# Tuning a minibinder against a DUF1566 domain-containing protein

The minibinder covered a largely aromatic surface on its target, a DUF1566 domain-containing protein from Moraxellaceae. Strands and loops there displayed tyrosines, a tryptophan, a histidine and an asparagine, flanked by aspartates and arginines. All structures and effects on binding described here came from computation, not experiment.

Target sequence: MIRHTMWILAAITFSSAAHAQNCPKTSRIAPDSRYELQNDGAEILDKKTKLIWQRCSLGQVWDGGSCTGTATHYAWQQAIEAAKISTGGWSLPDAHELRSLLERSCNNPSINATIFPNTPSTGFWSSTSAKNNNSHAWNVYFSYGNGYYDSKNDRYSVRLVRRQKK

Starting binder, 77 residues: MKKPHEKWMEQFNQFASSYPLNPKNEEELKKYFEELFEEFKKNMPPEIRKVGMTEEERKRFKDSMYEEMKEEWKELQ

This is the structural model for those sequences.
């Protein structure tokens, strides 16, 4: 006699509780009004710096409402090359440009998450090599808003920038 | 899986957040940072400090935290 045990497939839906951005301070340095949407919302003009940013981290896709998918992680040289092959004059930001995106009143991530939705709370590469240490480059952690210089072999996220008048 | 410097970075930001960032110039900023960083080290368990990072990595961490504090301070000027 064969006993058929009926397996009840319980669809376990793992709703990741969205980790809410934490903004303990109310004084914002990067409010919504600082930014202007361009190219159907896929590009962001920062009116303070005059820099134009890709809205999504590289590897995500702008779907008209949010940045979808998973940001790609790059070794430093791969990040440099990804910017070079991008059409439209995109560059890997230097450390100063990248820091200019920080919303220091917030963490997890330390950015205006309305303007830059689904920004990873991780390190982002800059084009700035560490002083006197060519094997290292600066990144900016958008978790708490810190710069750090680390090995060019480490893998981090990328957000591309375009400069006007170049 | 956070690297040791990421854990230290979070602890340093939490530790530093209760101290005002008011130095008048860069020389005072450097003195302020040195004192703050020594107090930060006193508040870390010694065994975690020794195991978590090499001496070179600790120097890199300290340099990175100073440079970030200086950038934040410049934004306030």
């Amino acid at each position: 006699m064969i006993r058929h045990t009926m397996w009840i497939l319980a669809a376990i839906t793992f709703s990741s509780a969205a980790h809410a951005q934490n903004c303990p301070k109310t004084s914002r340095i990067a409010p919504d009004s600082r930014y202007e949407l361009q190219n159907d919302g896929a590009e962001i003009l920062d009116k303070k710096t005059k820099l134009i940013w890709q809205r999504c981290s590289l590897g995500q896709v702008w779907d008209g409402g949010s940045c979808t998918g998973t940001a790609t992680h790059y070794a430093w040289q791969q990040a440099i090359e990804a910017a070079k092959i991008s059409t439209g004059g995109w560059s890997l930001p230097d450390a100063h440009e990248l820091r200019s995106l920080l919303e220091r009143s917030c963490n997890n991530p330390s950015i205006n998450a309305t303007i830059f939705p689904n920004t990873p709370s991780t390190g982002f590469w800059s084009s700035t090599s560490a002083k006197n240490n060519n094997s290292h480059a600066w990144n900016v952690y958008f978790s708490y808003g810190n710069g750090y210089y680390d090995s060019k072999n480490d893998r981090y996220s990328v957000r591309l920038v375009r400069r006007q008048k170049k | 899986m956070k690297k040791p410097h990421e854990k230290w970075m979070e602890q340093f930001n939490q530790f530093a957040s209760s101290y005002p960032l008011n130095p008048k110039n860069e020389e005072e900023l450097k003195k302020y940072f040195e004192e703050l960083f020594e107090e930060f080290k006193k508040n870390m368990p010694p065994e975690i400090r020794k195991v978590g990072m090499t001496e070179e990595e600790r120097k890199r961490f300290k340099d990175s935290m100073y440079e970030e504090m200086k950038e934040e301070w410049k934004e306030l000027q």

Binder helix 1 lay against the target's Tyr141, Tyr144, Asn146 and Tyr148, while helix 4 ran from the target's Asp150 across the strands to Arg99 and Arg104. Each round changed binder residues in the current lead, the best design up to that point, and was judged against it.

## The edges of the interface and the scaffold

Round 1 made K3H + M65T. Lys3, in a binder loop, had formed salt bridges with the target's Asp150 and Asp154, and Met65, in helix 4, had rested on the target's Asn146. The variant was a far poorer predicted binder, so the starting design stayed. His3 hydrogen-bonded to the target's Tyr156, Thr65 found no lasting partner, and the binder shifted. Lost charge pairing, lost packing or both probably loosened its seating.

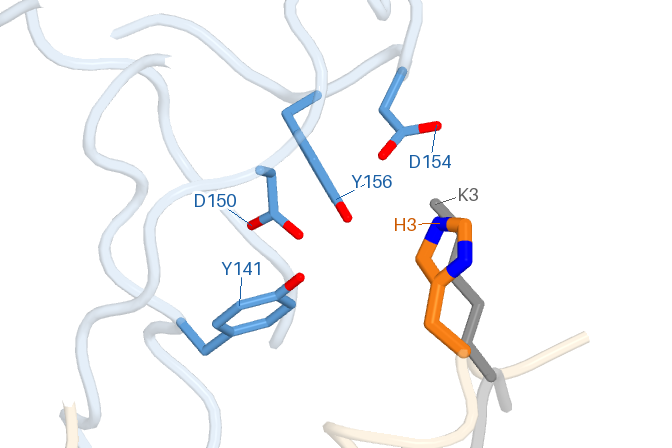
K3H is shown with target Tyr141, Asp150, Asp154 and Tyr156, with the old side chain gray, the new one orange and target residues blue. Each close-up shows one of several predicted models, with close polar atoms joined by dashes; the discussion ignores those that don't recur across predictions.

Round 2 tried I48L + D63E. Ile48, in helix 3, had made no regular contact with the target, and Asp63, in helix 4, had only grazed its Tyr149. The pair was predicted to strengthen binding and was carried forward. Leu48 remained off the interface, while Glu63 hydrogen-bonded to Tyr149. Glutamate's extra reach may have helped, although an effect of Leu48 on the fold could not be excluded.

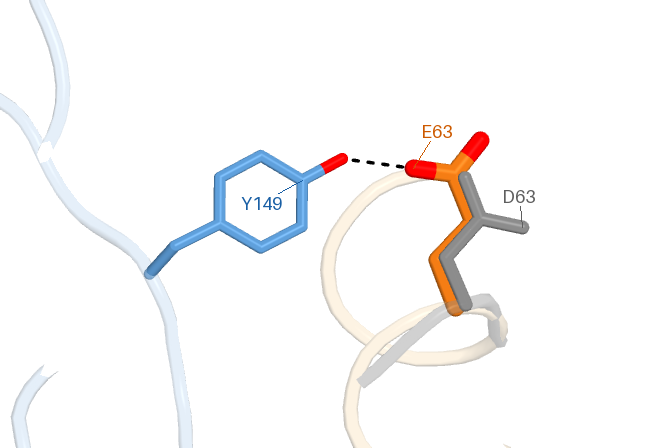
D63E is shown beside target Tyr149.

Round 3 introduced E68N + E71I in helix 4. Glu68 had formed salt bridges with the target's Arg99 and Arg104, touched Gly145 and Asn146, and hydrogen-bonded to the Gly147 backbone. Glu71 had leaned on Arg99. This design was expected to be a stronger binder and became the current lead. Asn68 kept the backbone bond and nestled against Asn146 and Gly147, Ile71 lay against Arg99, and the binder's Glu72 gained a salt bridge to Arg104. A compact amide plausibly suited the exposed backbone, and isoleucine the hydrocarbon stretch of the arginine.

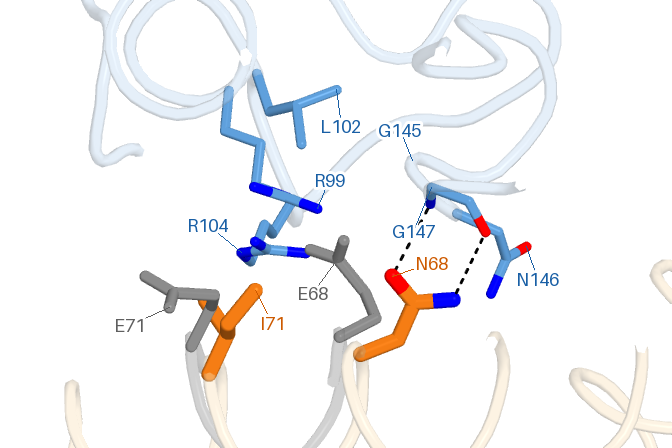
E68N + E71I is shown with target Arg99, Leu102, Arg104, Gly145, Asn146 and Gly147.

In round 4, F12Y + L76A replaced residues in helices 1 and 4 that had no persistent hold on the target. The result was a better predicted binder, and both changes were kept. Neither Tyr12 nor Ala76 engaged the target, so the contacts did not explain the gain.

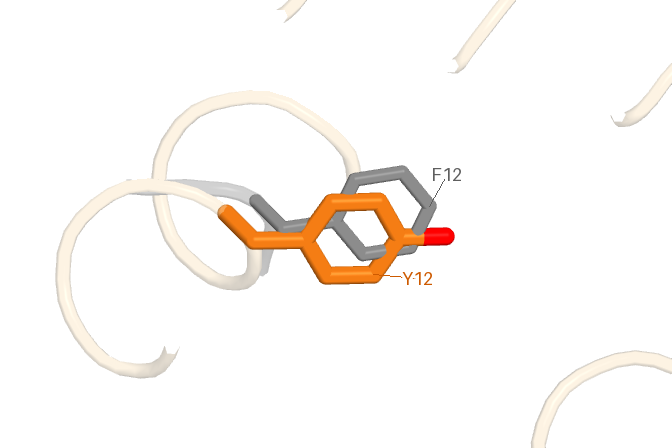
F12Y is shown with no target residue near enough to draw.

## Helix 4 along the target's strands and arginines

Round 5 made N68D + I71E, where Asn68 had met the target's Asn146 and Gly147, and Ile71 its Arg99. The changes were predicted to weaken binding and were dropped. Asp68 kept the backbone bond and added a salt bridge to Arg99, while Glu71 hydrogen-bonded to the target's His96. Farther away, the binder's His5 and Glu6 lost contacts with the target's Tyr141. The new polar bonds may not have repaid the cost of stripping water from the carboxylates.

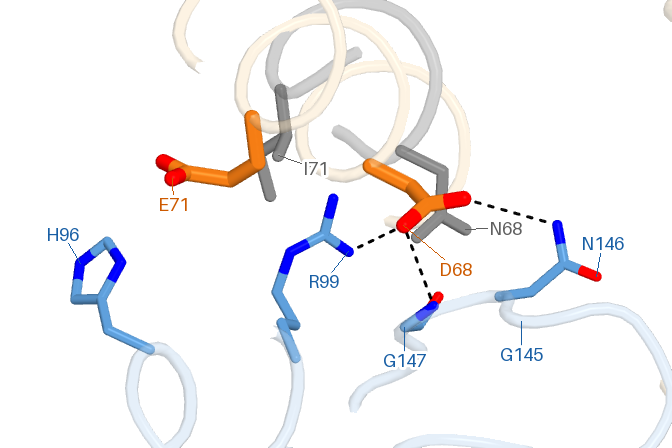
N68D + I71E is shown with target His96, Arg99, Gly145, Asn146 and Gly147.

Round 6 tested E63Y + E72Q. Glu63 had hydrogen-bonded to the target's Tyr149, and Glu72 had paired with its Arg104. Predicted binding was about the same, and the current lead stood. Tyr63 lay against the target's Trp138 and Tyr149, and Gln72 touched Arg104 without a salt bridge. Either aromatic packing offset the lost polar bonds, or those bonds had contributed little.

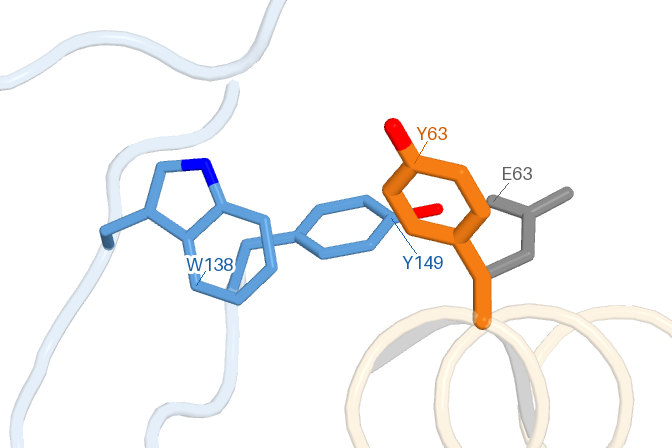
E63Y is shown with target Trp138 and Tyr149.

Round 7 brought E57L + F61A. Glu57 had brushed the target's Tyr148, while Phe61 had packed against it. The variant was expected to be a much weaker binder and was discarded. Leu57 and Ala61 both scarcely reached Tyr148, and the binder's Arg60 lost its hydrogen bond to that residue. Removing the contact between aromatic rings was the likelier cause, though F61A was not tested alone.

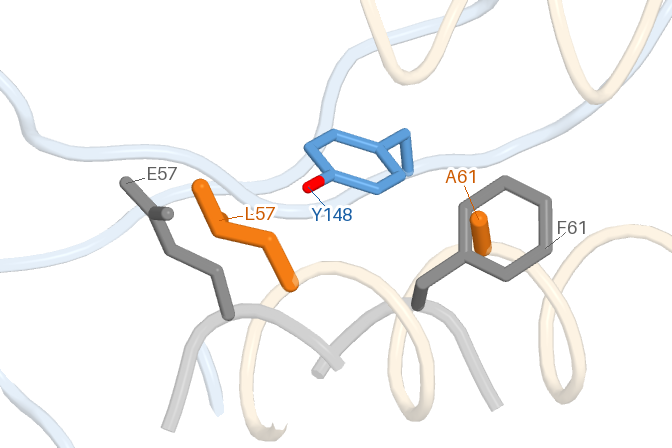
E57L + F61A is shown beside target Tyr148.

## The central tyrosines

Round 8 combined M9S + R60V. Met9, in helix 1, had lain across the target's Tyr141, Asn146 and Tyr148. Arg60, in helix 4, had rested on the target's His136 and Tyr149, hydrogen-bonded to Tyr148 and the Tyr149 backbone, and formed a salt bridge with Asp150. This gave a poorer predicted binder, which was set aside. Ser9 touched only the target's Tyr144, and Val60 met Tyr148 and Tyr149 without polar bonds. Both side chains were probably too short to span the same surface, and valine offered no charge.

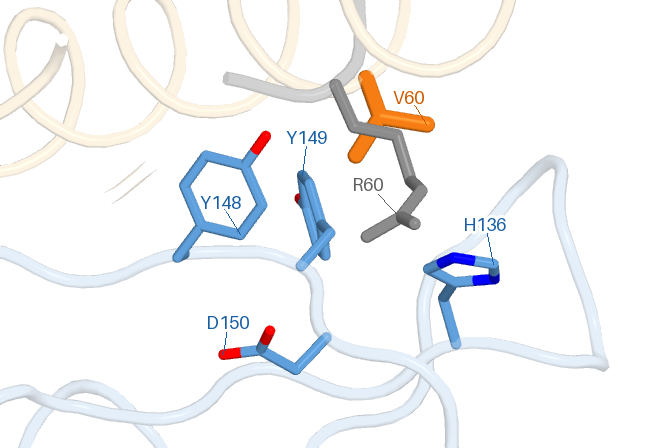
R60V is shown with target His136, Tyr148, Tyr149 and Asp150.

Round 9 tried S17A + E63D. Ser17, in helix 1, had lacked a regular target partner, and Glu63 had bonded to the target's Tyr149. The pair was predicted to leave binding essentially unchanged and was not adopted. Ala17 stayed clear of the target, while Asp63 both touched Tyr149 and hydrogen-bonded to it. In this background the shorter acid apparently sufficed, a reason for caution in crediting round 2 to glutamate's length.

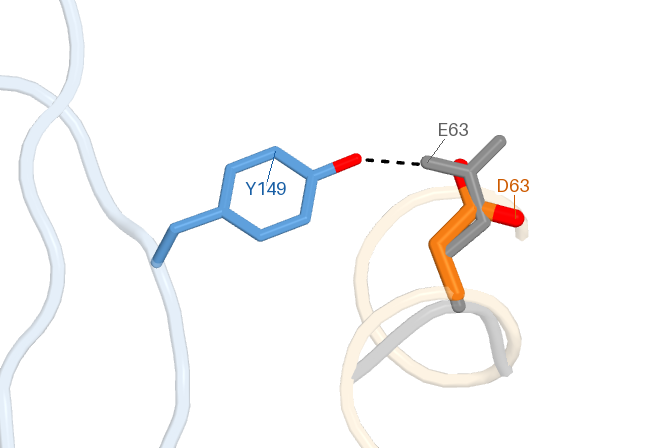
E63D is shown beside target Tyr149.

In round 10 came N13Y + R60L. Asn13, in helix 1, had touched the target's Tyr144 and hydrogen-bonded to its Asn146, while Arg60 had linked its His136, Tyr148, Tyr149 and Asp150. The design was expected to be a weaker binder, leaving the current lead in place. Tyr13 retained only the Tyr144 contact, and Leu60 simply lay against Tyr148 and Tyr149. Packing seemed a poor substitute for polar bonds at one or both sites.

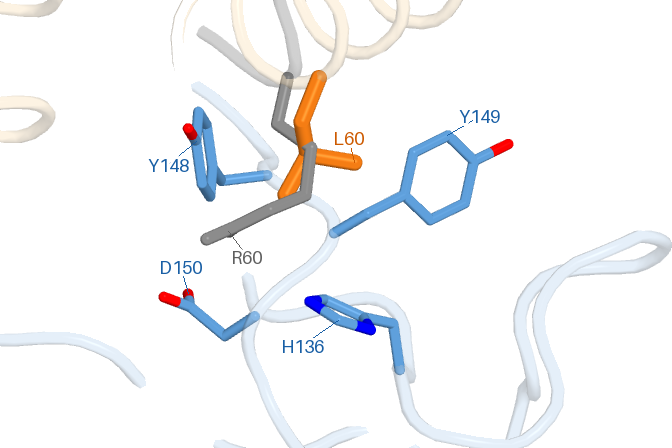
R60L is shown with target His136, Tyr148, Tyr149 and Asp150.

Round 11 made F61M + E63Q, replacing the ring against the target's Tyr148 and the acid bonded to its Tyr149. These changes were predicted to weaken binding sharply and were rejected. Met61 hardly touched Tyr148, Gln63 held no stable contact, and the binder's Arg60 lost its salt bridge to the target's Asp150. Together with round 7, this suggested that position 61 needed a flat ring more than hydrophobicity alone.

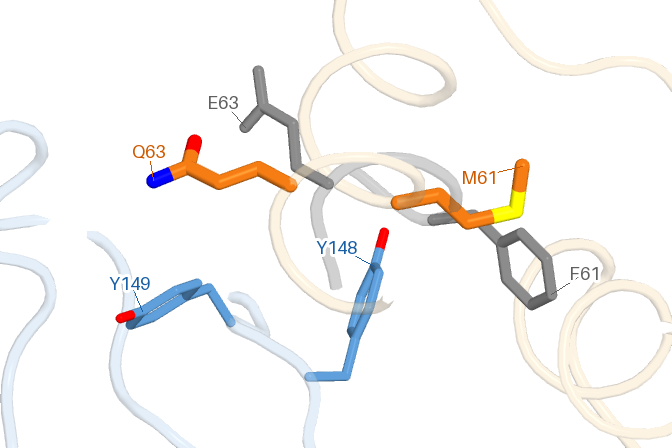
F61M + E63Q is shown with target Tyr148 and Tyr149.

Round 12 tested R60H + E63K. Arg60 had joined the target's His136, Tyr148, Tyr149 and Asp150, and Glu63 had shared Tyr149. A poorer predicted binder resulted, and it was not kept. His60 touched Tyr148 and bonded to the Tyr149 backbone but made no salt bridge. Lys63 found no consistent partner, and the binder moved on the target. As with valine and leucine, the loss of arginine's reach and charge was a plausible cause.

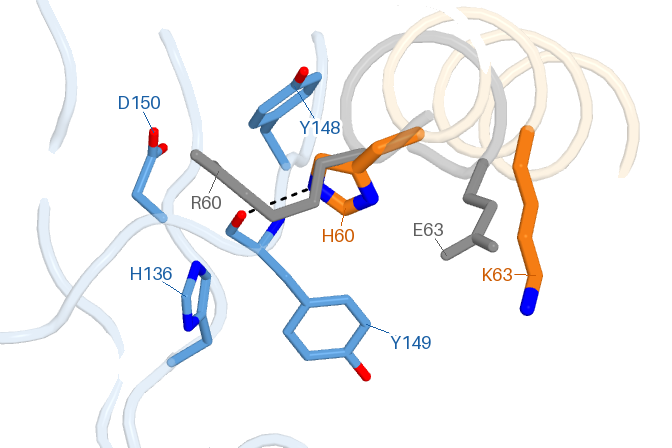
R60H + E63K is shown with target His136, Tyr148, Tyr149 and Asp150.

## The target's Tyr144 loop and the binder's helix 4

Round 13 introduced E10Y + N68H. Glu10, in helix 1, had skimmed the target's Tyr144, and Asn68 had fitted against its Asn146 and bonded to the Gly147 backbone. The variant was a much poorer predicted binder and was dropped. Tyr10 still only skimmed Tyr144. His68 bonded to the target's Gly145 backbone instead, and the binder's Glu72 lost its packing against the target's Arg104. The histidine ring may have been too bulky for the site, though Tyr10 could have contributed.

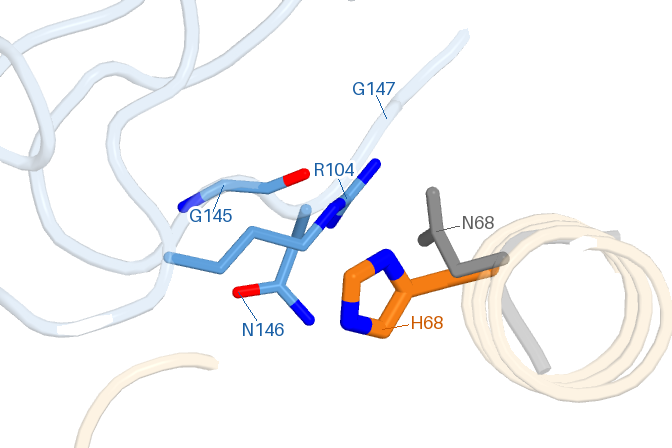
N68H is shown with target Arg104, Gly145, Asn146 and Gly147.

Round 14 paired Q14K + I71E. Gln14, in helix 1, had lightly touched the target's Tyr144, and Ile71 had rested on its Arg99. The combination was predicted to weaken binding, so the current lead remained. Lys14 made no lasting contact, Glu71 lay against Arg99 without a salt bridge, and the binder's Arg60 lost its bonds to the target's Tyr148 and Asp150. Read alongside rounds 3 and 5, this pointed to a preference for a nonpolar residue at 71.

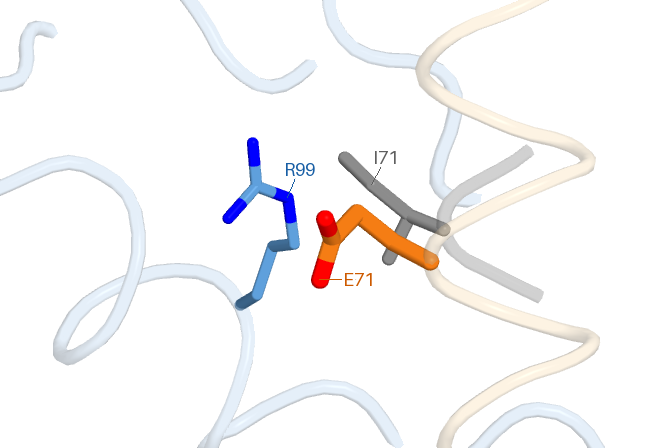
I71E is shown beside target Arg99.

Round 15 made Q14L + S64Y. Gln14 had grazed the target's Tyr144, while Ser64, in helix 4, had sat against its Trp138 and Tyr148 and hydrogen-bonded to the Tyr149 backbone. Expected to be a weaker binder, this design was also left behind. Leu14 remained marginal, and Tyr64 touched Tyr148 and Tyr149 but gave up Trp138 and the backbone bond. A small residue probably let the helix settle closer to the strands.

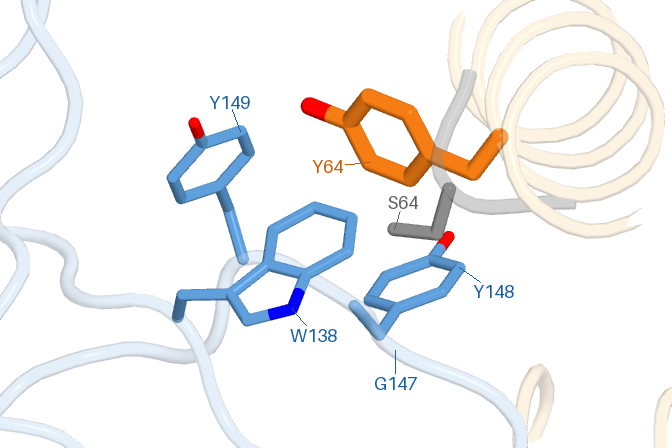
S64Y is shown with target Trp138, Gly147, Tyr148 and Tyr149.

Round 16 tried I71V + E72R, where Ile71 had contacted the target's Arg99 and Glu72 had formed a salt bridge with its Arg104. The variant was a comparable predicted binder and did not replace the current lead. Val71 preserved the Arg99 contact. Arg72 still touched Arg104, despite bringing positive charge near both it and the target's Lys25. As in round 6, the salt bridge appeared dispensable, perhaps because water screened the charges at this edge.

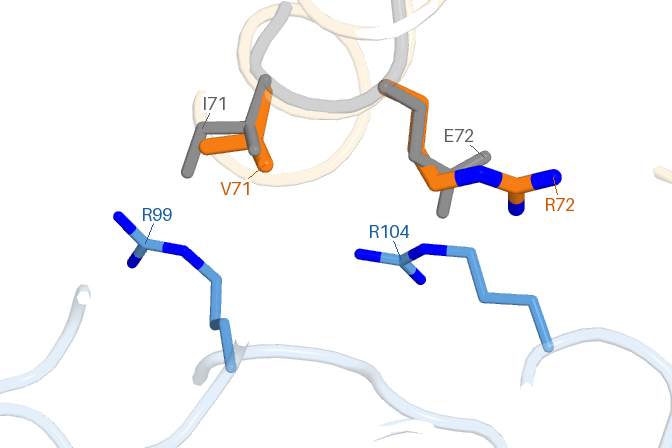
I71V + E72R is shown with target Arg99 and Arg104.

## Helix 1 beside the target's Tyr141

Round 17 tested H5M + N13A. His5 had lain against the target's Tyr141 and Tyr148, hydrogen-bonding to the former, and Asn13 had engaged its Tyr144 and Asn146. The pair was predicted to weaken binding greatly and was discarded. The binder could not be placed reliably, so no new contacts could be assigned. Losing these polar side chains may have unmoored helix 1, but their separate roles were unresolved.

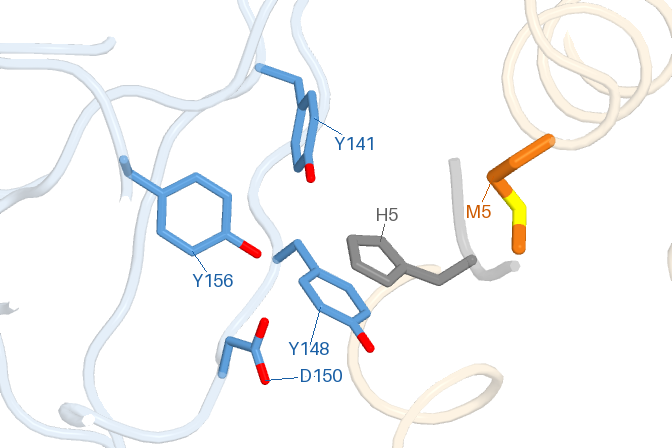
H5M is shown with target Tyr141, Tyr148, Asp150 and Tyr156, with the variant laid onto the earlier design's pose.

Round 18 made H5R + E63I. His5 had contacted the target's Tyr141 and Tyr148, and Glu63 its Tyr149. This was a far poorer predicted binder and was not retained. Arg5 kept histidine's contacts and added a salt bridge to the target's Asp150. However, Ile63 disengaged, and the binder's Arg60 lost contacts with the target's His136, Tyr148 and Tyr149. The new arginine may have disturbed Arg60 by competing for the same aspartate, although E63I could also have played a part.

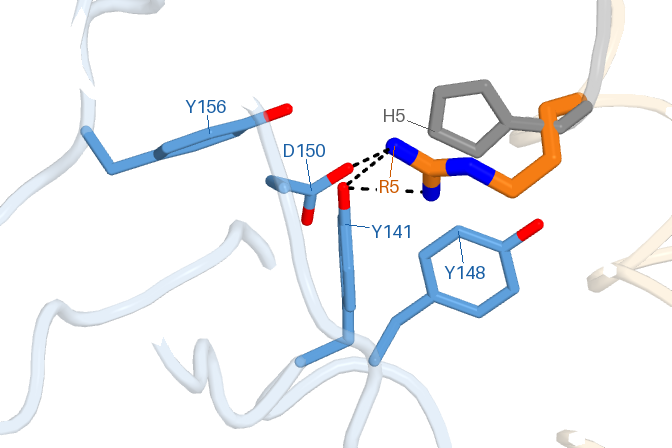
H5R is shown with target Tyr141, Tyr148, Asp150 and Tyr156, with the old binder laid onto the new pose.

## The whole interface

The best design came from round 4 and carried F12Y + I48L + D63E + E68N + E71I + L76A. It was expected to be a far stronger binder than the starting design, and its interface was modelled with confidence.

Final sequence: MKKPHEKWMEQYNQFASSYPLNPKNEEELKKYFEELFEEFKKNMPPELRKVGMTEEERKRFKESMYENMKIEWKEAQ

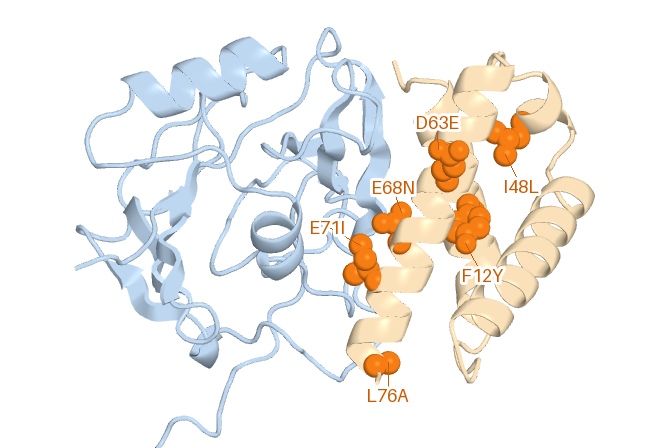
The final complex is shown with the target pale blue, the binder pale orange and side chains that differ from the start as orange spheres.

Because changes came in pairs, the preferences at single positions remained inferences. At the center, the predictions favored an aromatic ring at binder position 61 against the target's Tyr148, arginine at 60 reaching its Asp150, and a small hydrogen-bonding residue at 64 beside its strand backbone. Toward the target's arginines, they favored a compact, neutral asparagine at binder position 68 and a branched nonpolar residue at 71. They also favored keeping the binder's His5, Met9 and Asn13 across the tyrosines, Lys3 near the aspartates, and Met65 on the target's Asn146.

Binder position 63 tolerated glutamate, aspartate or tyrosine, and 72 tolerated even a reversed charge. The predictions went against designs that shortened the long contacting side chains, placed rings at 64 or 68, returned an acid to 71, or gained a salt bridge at the expense of contacts along the target's tyrosines.